# Mutating an antibody Fv against a PqqD family protein

The target was a PqqD family protein of the HPr-rel-A system, from Alphaproteobacteria.

Target sequence: MSAGPNNDDWVWVANPDHYILHEIGDSTFAFSRVSGTTHMLNLVSRAMLDYLAEHPKTLTQIIAGFAAYLEVPPEECPSGVVRRLFGELDEVGLVERVEP

Starting Fv, each chain numbered sequentially: VH: DVQLQESGPSLVKPSQTLSLTCSVTGDSITSGRWSWIRKFPGNRLEYMGYVWGGDYTGYNPSLKSRISITRDTSKNQYYLDLNSVTTEDTATYYCANGSFDYWGQGTLVTVSA VL: DIVLTQSPATLSVTPGNSVSLSCRASQSIYDFLHWYQQKSHESPRLLIKFADERASGIPSRFSGSGSGTDFTLSINSVETEDFGMYFCQQSYRLLSTFGGGTKLEIK

Backbone model:
């Protein structure tokens, strides 16, 4: 899901009904019921997934709030890092755009 | 265990607003999706809509702009307002959690002059 | 909107016999199809989630199958407690929809 104009006002969600999580050690394996594929998530990617599962958010809201969600200083979550983490979840089908 | 309980009037006059409360215990409504569903005479179920964390809502298009679903997280309650009711809004109203594995007992609301 | 069409509208069966109930979606909903039972004066009870997964506490005589657009609820050896309404529901979209229901009644 790349190439188009960056639209930070689109609403996204991680719908827990659409994936299954298995924790093995410090790693989380996420199976997408939509894509049928399994992906390994590190702690930060898992936190992003959980953050988006709390309720739908725009990318603007994710960028503004993710550092506080992690309880870290804002400089540890610059917008580029947040966008990359989000984009990885989108590429593997673990988050979805909420249709208007 | 999670429990949901509907409350509100059992009789509403046409053109008025139907207002119902769902009280939730055993889980917090601060996150997740919380729904309203109704069952008409004749056993048809209609999904009415939801409120989610961050006060995000989604509504059945057939109810257009006359529905509003809101919440009060300090009371762990969420609400249904249905404006301009007619006799066709007579139904049993249910609240349910996002996975629909917990439902309230249902409350019959009759719309009659 | 995703329309779910249930058939038949009414199904009469003698206890001990087996039945199948159909639900068809107007577009693919993958496996995001759930089945509910509702008896008179009760709230709906989740039977099958995600097309084929029995919910906790549901007897093994209930089973589900299907994916995409065509789904089936099967009840082996119907018992007298099984009579009532059966609904399918899709959760592929955040705005869910229900099928029109199948009434299971004694023959």
């Amino acid at each position: 899901m790349s190439a188009g104009p960056n639209n930070d006002d689109w609403v996204w969600v991680a719908n827990p009904d659409h994936y299954i999580l298995h924790e093995i050690g410090d790693s989380t394996f996420a199976f997408s019921r939509v894509s049928g594929t399994t992906h390994m998530l590190n702690l930060v990617s898992r936190a992003m997934l959980d953050y988006l599962a709390e309720h739908p958010k725009t990318l603007t809201q994710i960028i503004a709030g993710f550092a506080a969600y992690l309880e870290v200083p804002p400089e540890e979550c610059p917008s580029g890092v947040v966008r990359r983490l989000f984009g990885e979840l989108d590429e593997v089908g673990l988050v979805e755009r909420v249709e208007p | 265990d999670v429990q949901l309980q509907e409350s509100g009037p059992s009789l509403v006059k046409p053109s008025q607003t139907l207002s119902l409360t769902c009280s939730v215990t055993g889980d917090s409504i601060t996150s997740g999706r919380w729904s309203w569903i109704r069952k008409f005479p004749g056993n048809r179920l209609e999904y009415m809509g939801y409120v989610w964390g961050g006060d995000y809502t989604g509504y059945n298009p057939s109810l257009k702009s006359r529905i509003s679903i809101t919440r009060d997280t300090s009371k762990n309650q969420y609400y249904l307002d249905l404006n301009s009711v007619t006799t066709e809004d007579t139904a049993t109203y249910y609240c349910a959690n996002g996975s629909f594995d917990y439902w309230g007992q249902g409350t019959l609301v009759t719309v009659s002059a | 909107d995703i329309v779910l069409t249930q058939s038949p509208a009414t199904l009469s069966v003698t206890p001990g016999n087996s039945v199948s109930l159909s639900c068809r979606a107007s577009q693919s909903i993958y496996d995001f199809l759930h089945w509910y039972q509702q008896k008179s004066h009760e709230s709906p009870r989740l039977l099958i989630k995600f097309a084929d997964e029995r919910a906790s506490g549901i007897p093994s005589r209930f089973s589900g199958s299907g994916s995409g657009t065509d789904f089936t609820l099967s009840i082996n050896s119907v018992e007298t407690e099984d009579f009532g309404m059966y609904f399918c529901q899709q959760s592929y979209r955040l705005l869910s929809t229900f099928g029109g229901g199948t009434k299971l009644e004694i023959k």

All structures and binding outcomes here were predicted by computation, not measured.

## Heavy Gly32 to Arg, light Asp31 to Asn and light Phe50 to Arg

With these mutations, the modelled interface deteriorated from the starting design, the first baseline. Light Asp31 had formed a salt bridge with target Arg33, light Phe50 had packed against target Asp17 and Arg33, and heavy Gly32 had grazed target Glu54. The mutant could not be placed reliably. Removing a negative charge and adding a positive one near target Arg33 may have been unfavorable.

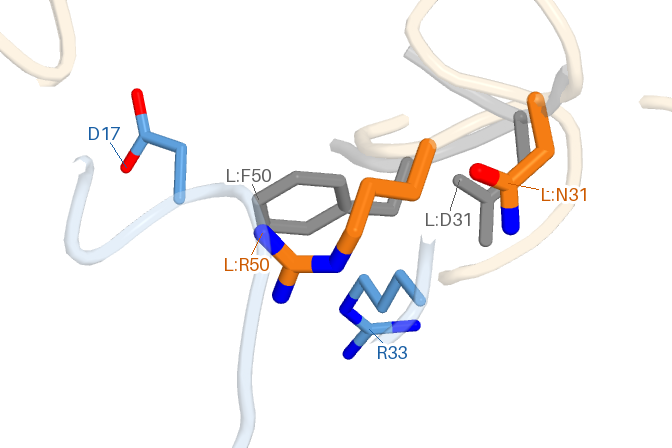
Light Phe50 to Arg and Asp31 to Asn beside target Asp17 and Arg33, with old side chains gray, new ones orange and target residues blue. In every panel, a dashed line is a polar contact in that particular model; some don't hold up in repeat predictions, and the text doesn't count them.

## Light Phe32 to Tyr

This CDR-L1 mutation made the modelled interface deteriorate. Phenylalanine had rested against target His18, Arg33 and Val34, whereas the mutant had no dependable binding position. Tyrosine adds only a hydroxyl, so the site may have lacked room for it.

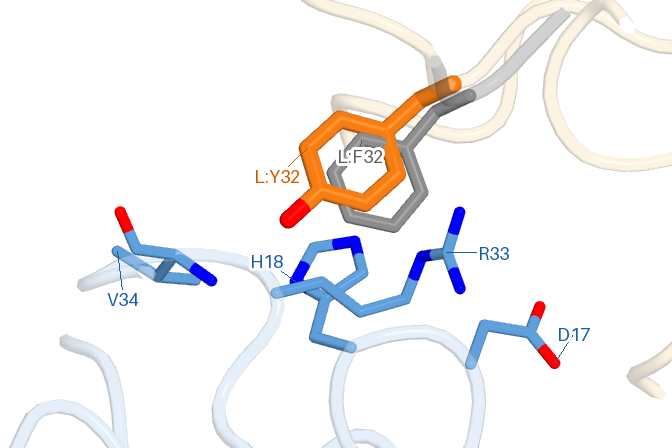
Light Phe32 to Tyr with target Asp17, His18, Arg33 and Val34.

## Light Phe50 to Trp

The modelled interface deteriorated with tryptophan at this CDR-L2 position. The phenyl ring had lain against target Asp17 and Arg33, and the mutant's placement was uncertain. Tryptophan is also aromatic, which suggested that size and shape mattered here.

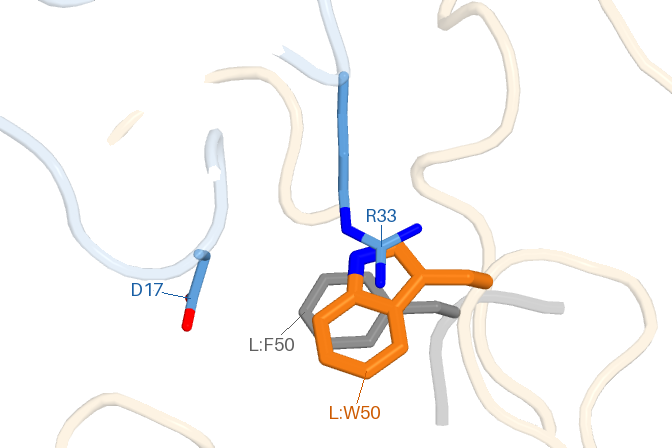
Light Phe50 to Trp with target Asp17 and Arg33.

## Heavy Gly53 to Trp

Tryptophan in this part of CDR-H2 caused the modelled interface to deteriorate. Glycine had only brushed target Glu54 and His55, and no convincing complex emerged for the mutant. The loop may have needed glycine's small size or backbone freedom.

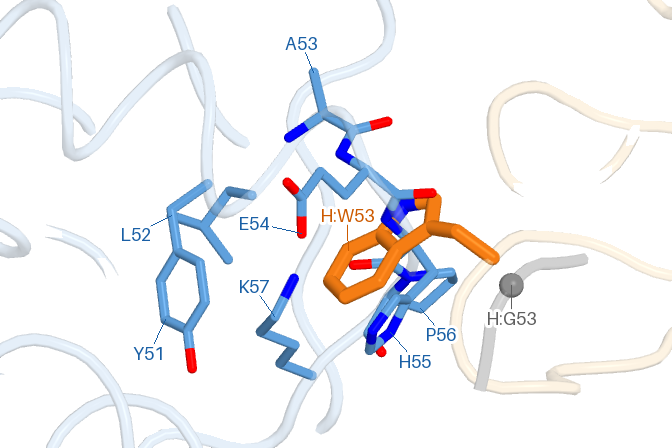
Heavy Gly53 to Trp, overlaid on the baseline pose, beside target Tyr51 through Lys57.

## Heavy Gly53 to Arg, light Phe50 to Arg and light Leu94 to Asp

Together, these mutations led the modelled interface to deteriorate, and the Fv's position became uncertain. Besides disturbing heavy Gly53 and light Phe50 again, they put a charge where CDR-L3 Leu94 had packed on hydrophobic target Val98. Any of them could have been responsible.

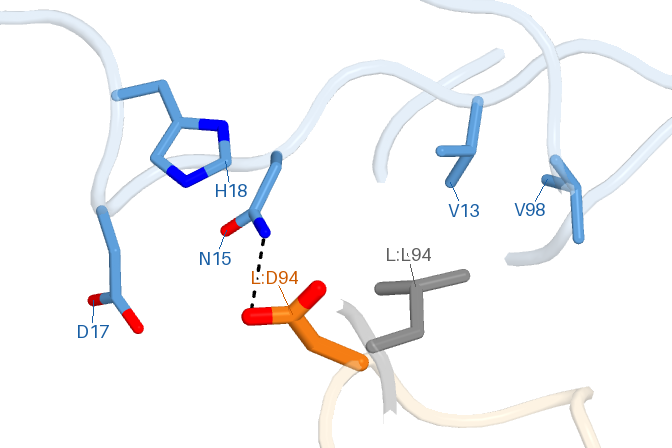
Light Leu94 to Asp with target Val13, Asn15, Asp17, His18 and Val98.

## Heavy Ser31 to Phe, heavy Tyr56 to Arg and light Asp31 to Glu

The modelled interface deteriorated in this mutant. Heavy Ser31 had skimmed target Glu54, heavy Tyr56 had covered nonpolar target Val11, Pro56 and Val98, and light Asp31 had paired with target Arg33. Arginine seemed ill suited to the nonpolar patch, but without a trustworthy complex the cause remained open.

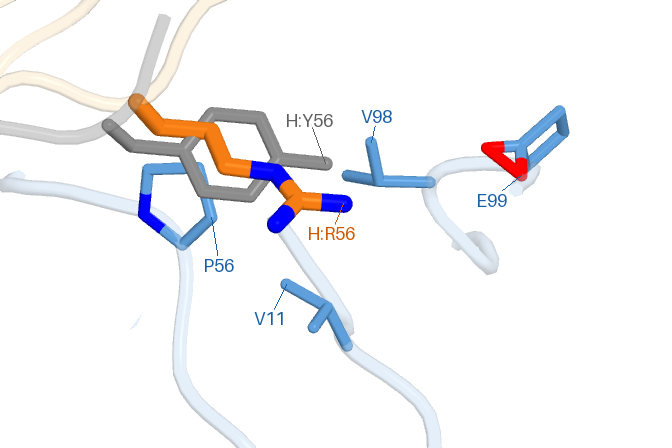
Heavy Tyr56 to Arg with target Val11, Pro56, Val98 and Glu99.

## Heavy Gly32 to Tyr

With tyrosine at this CDR-H1 position, the modelled interface improved. Where glycine had hardly reached target Glu54, tyrosine packed on target Pro16 and hydrogen-bonded to target Asp17. Heavy Arg33 also gained a salt bridge with that aspartate. A ring with a polar tip plausibly suited this mixed surface, and the mutant became the baseline.

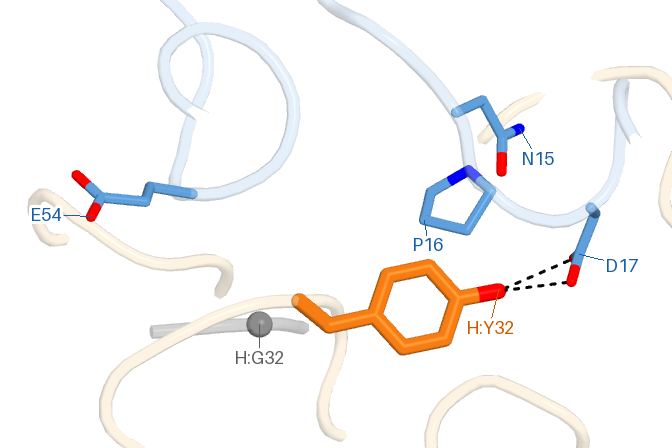
Heavy Gly32 to Tyr with target Asn15, Pro16, Asp17 and Glu54.

## Light Tyr30 to His

This CDR-L1 mutation left the modelled interface about the same. Tyrosine had packed on target Val34, which the smaller histidine only grazed, and light Asp31 lost its salt bridge to target Arg33. Both contacts appeared dispensable here. The baseline kept tyrosine.

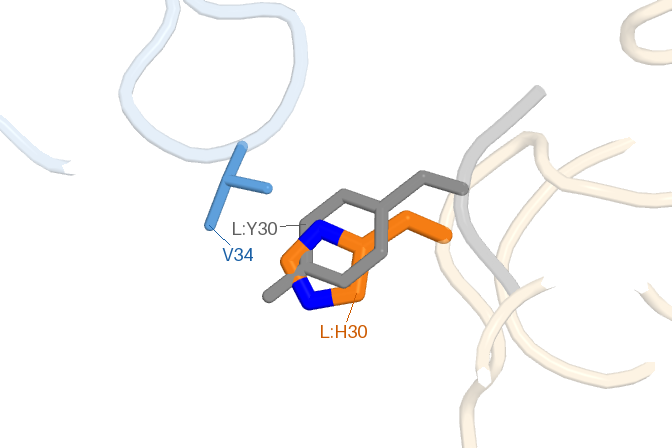
Light Tyr30 to His with target Val34.

## Heavy Gly54 to Asn, light Phe32 to Leu and light Ser91 to Arg

The modelled interface improved greatly, making this mutant the baseline. In CDR-L3, Ser91 had made only glancing contact, but Arg91 packed on target Asp17 and formed a salt bridge with it. Light Leu32 lay against target Asp17 and His18, giving up phenylalanine's contacts with target Arg33 and Val34. Heavy Asn54 turned glycine's faint touch on target His55 into packing and a hydrogen bond, and also bonded to the backbone of target Pro56.

Heavy Tyr32 and Arg33 released target Asp17. The tyrosine also left target Pro16, joining heavy Trp52 against target Glu54 and forming a backbone-to-backbone hydrogen bond there. The gain could not be assigned to one mutation.

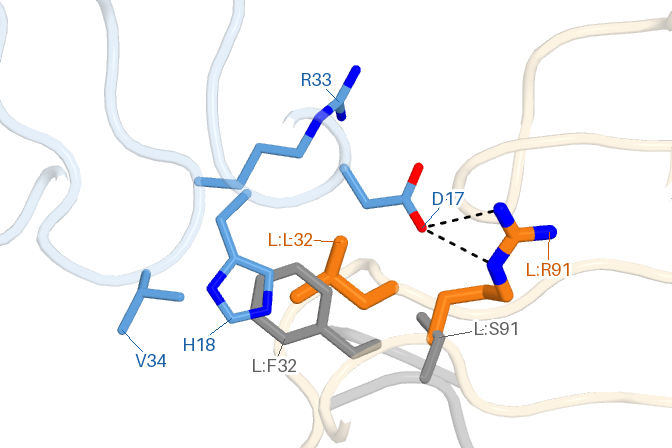
Light Phe32 to Leu and Ser91 to Arg with target Asp17, His18, Arg33 and Val34.

## Heavy Ser31 to Lys, heavy Tyr32 to Gly and heavy Tyr56 to Val

Little changed in the modelled interface, and the baseline stayed. Heavy Lys31 gained a salt bridge with target Glu54. Heavy Gly32 kept the backbone bond to that residue but lost the ring's packing on target Ala53 and Glu54. Heavy Val56 reached target Pro56 but no longer Val11 or Val98, and light Arg91 lost its packing on target Asp17. The new charge pair may have offset these losses.

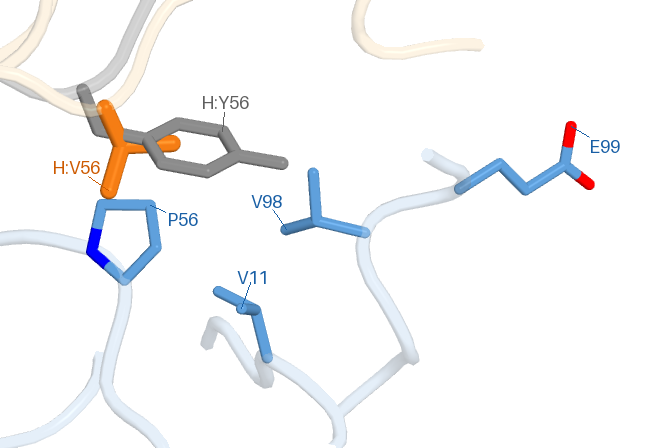
Heavy Tyr56 to Val with target Val11, Pro56, Val98 and Glu99.

## Heavy Tyr56 to Thr, light Arg91 to Phe and light Leu94 to His

Here the modelled interface deteriorated sharply. Light Phe91 still packed on target Asp17 but could not form a salt bridge, and heavy Thr56 retained only target Pro56. Light His94 kept target Val98 and added a hydrogen bond to target Glu96, while heavy Tyr32 shifted from target Glu54 toward Asn15, Pro16 and Asp17. Since a small residue at heavy 56 had just been tolerated, the lost charge was a likely contributor.

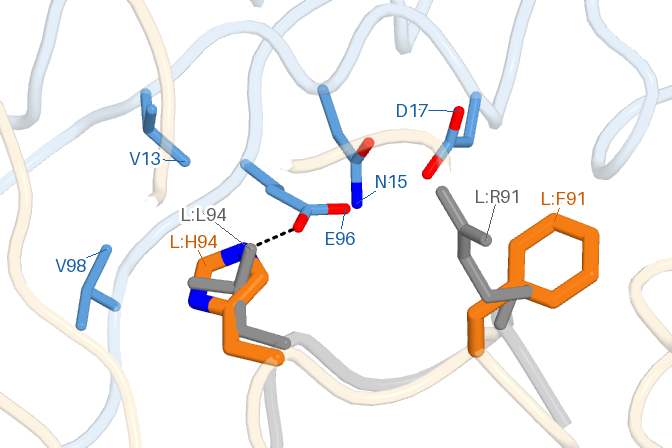
Light Leu94 to His and Arg91 to Phe with target Val13, Asn15, Asp17, Glu96 and Val98.

## Heavy Tyr32 to Gly, light Ile29 to Val and light Asp31 to Asn

The modelled interface held roughly level, so these mutations were not kept. Heavy Gly32 again lost the ring's packing but preserved the backbone bond to target Glu54. Light Asn31 gave up the salt bridge to target Arg33, and light 29 made no stable contact either way. Light Arg91 and Leu94 also lost packing. The contacts did not explain why so little changed.

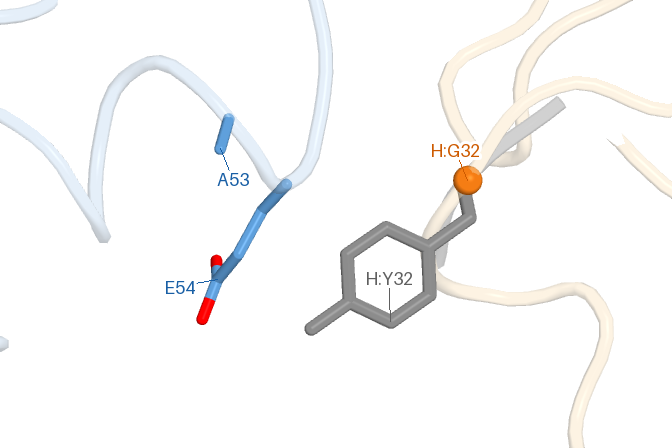
Heavy Tyr32 to Gly with target Ala53 and Glu54.

## Heavy Ser31 to Arg, heavy Asp55 to Gly and light Tyr92 to Lys

This combination improved the modelled interface and became the baseline. Unlike the short serine, heavy Arg31 packed on target Glu54 and formed a salt bridge, a plausible source of the gain. Heavy 55 had no lasting target contact before or after. Light Lys92 lost tyrosine's packing on target His18 and Val34 but kept its backbone hydrogen bond to that histidine. Light Arg91 added a similar bond, light Leu32 reached target Arg33, and light Leu94 left target Val98.

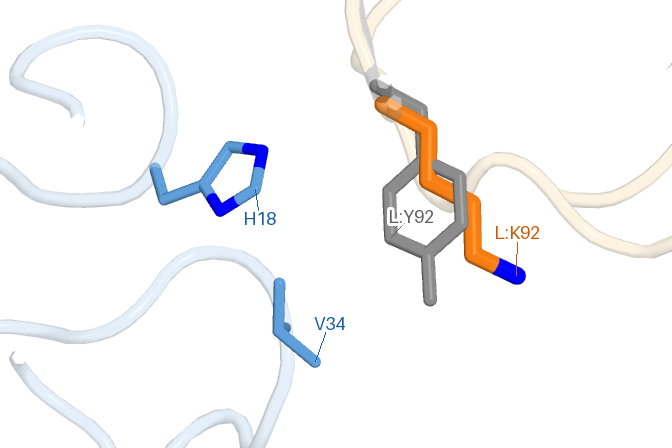
Light Tyr92 to Lys with target His18 and Val34.

## Heavy Tyr50 to Asn, heavy Gly53 to Asp and light Tyr30 to Trp

A steep deterioration of the modelled interface followed. Light Trp30 packed on target Val34 as tyrosine had, heavy Asn50 lost a faint touch on target Val98, and heavy Asp53 now rested on target His55. Meanwhile heavy Arg31 lost packing on target Glu54, and heavy Tyr32 lost both its backbone bond there and its packing on target Ala53. A side chain at heavy 53 may have displaced neighboring CDR-H1.

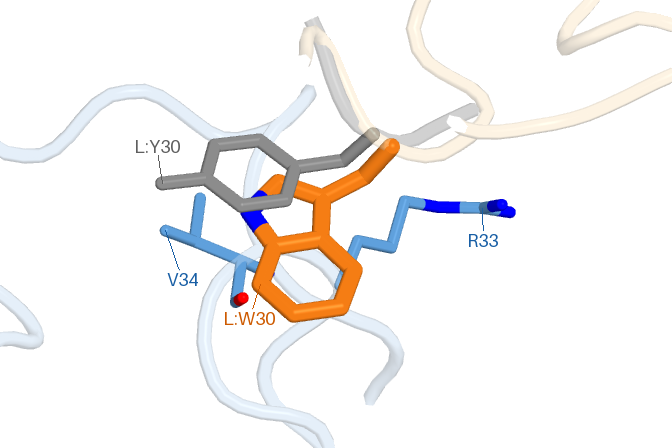
Light Tyr30 to Trp with target Arg33 and Val34.

## Heavy Tyr32 to Gly, heavy Asn54 to Asp and light Arg91 to Ser

With these mutations the modelled interface deteriorated. Light Ser91 offered target Asp17 a hydrogen bond in place of packing and a salt bridge. Heavy Gly32 now scarcely met target Glu54. Heavy Asp54 engaged target His55 but lost the bond to the target Pro56 backbone, probably because aspartate lacks asparagine's amide donor. The baseline was retained.

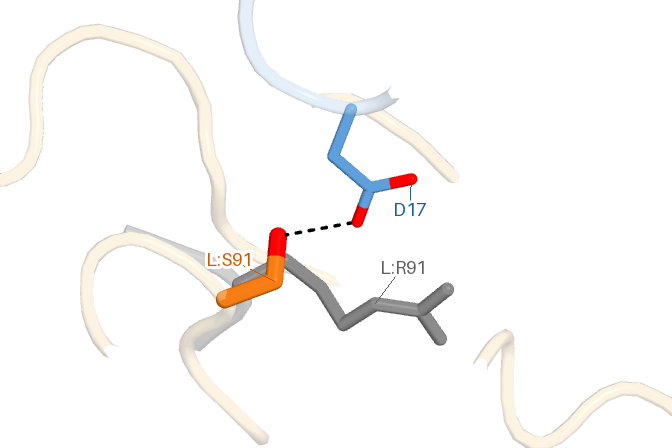
Light Arg91 to Ser with target Asp17.

## The final design and what the target favored

The best design carried heavy Arg31, Tyr32, Asn54 and Gly55 with light Leu32, Arg91 and Lys92. Its modelled interface was confidently placed and greatly improved over the start.

Final sequence: VH: DVQLQESGPSLVKPSQTLSLTCSVTGDSITRYRWSWIRKFPGNRLEYMGYVWGNGYTGYNPSLKSRISITRDTSKNQYYLDLNSVTTEDTATYYCANGSFDYWGQGTLVTVSA VL: DIVLTQSPATLSVTPGNSVSLSCRASQSIYDLLHWYQQKSHESPRLLIKFADERASGIPSRFSGSGSGTDFTLSINSVETEDFGMYFCQQRKRLLSTFGGGTKLEIK

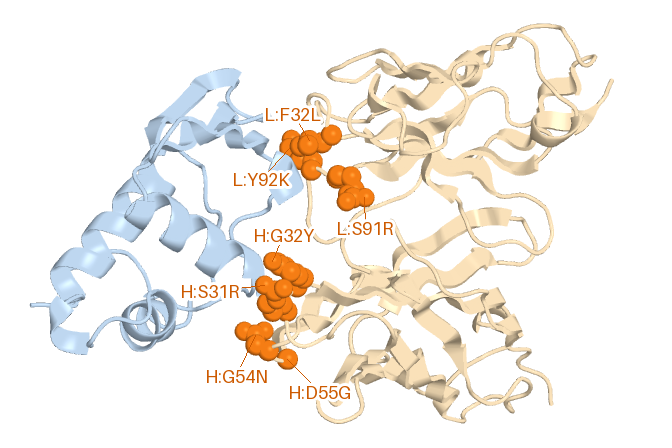
The final complex, with the target pale blue, the Fv pale orange and side chains differing from the start as orange spheres.

The predictions favored long, positive side chains facing the target's acids: arginine at light 91 for Asp17 and at heavy 31 for Glu54. They also favored an amide at heavy 54 beside target His55 and Pro56, and compact leucine at light 32. All of these arose in combinations. Only heavy Tyr32 helped in isolation, and its ring later seemed dispensable while its backbone bond held.

Heavy Trp52 and Tyr56 supplied aromatic packing around target Val11, Val13 and Pro56. Light Phe50, Asp31 and Glu53 met target Arg33 with a ring and negative charges, although the aspartate appeared replaceable. The predictions argued against enlarging light Phe32 or Phe50, removing the charge at light 91, or placing bulky or charged residues at heavy 53, where glycine fared best.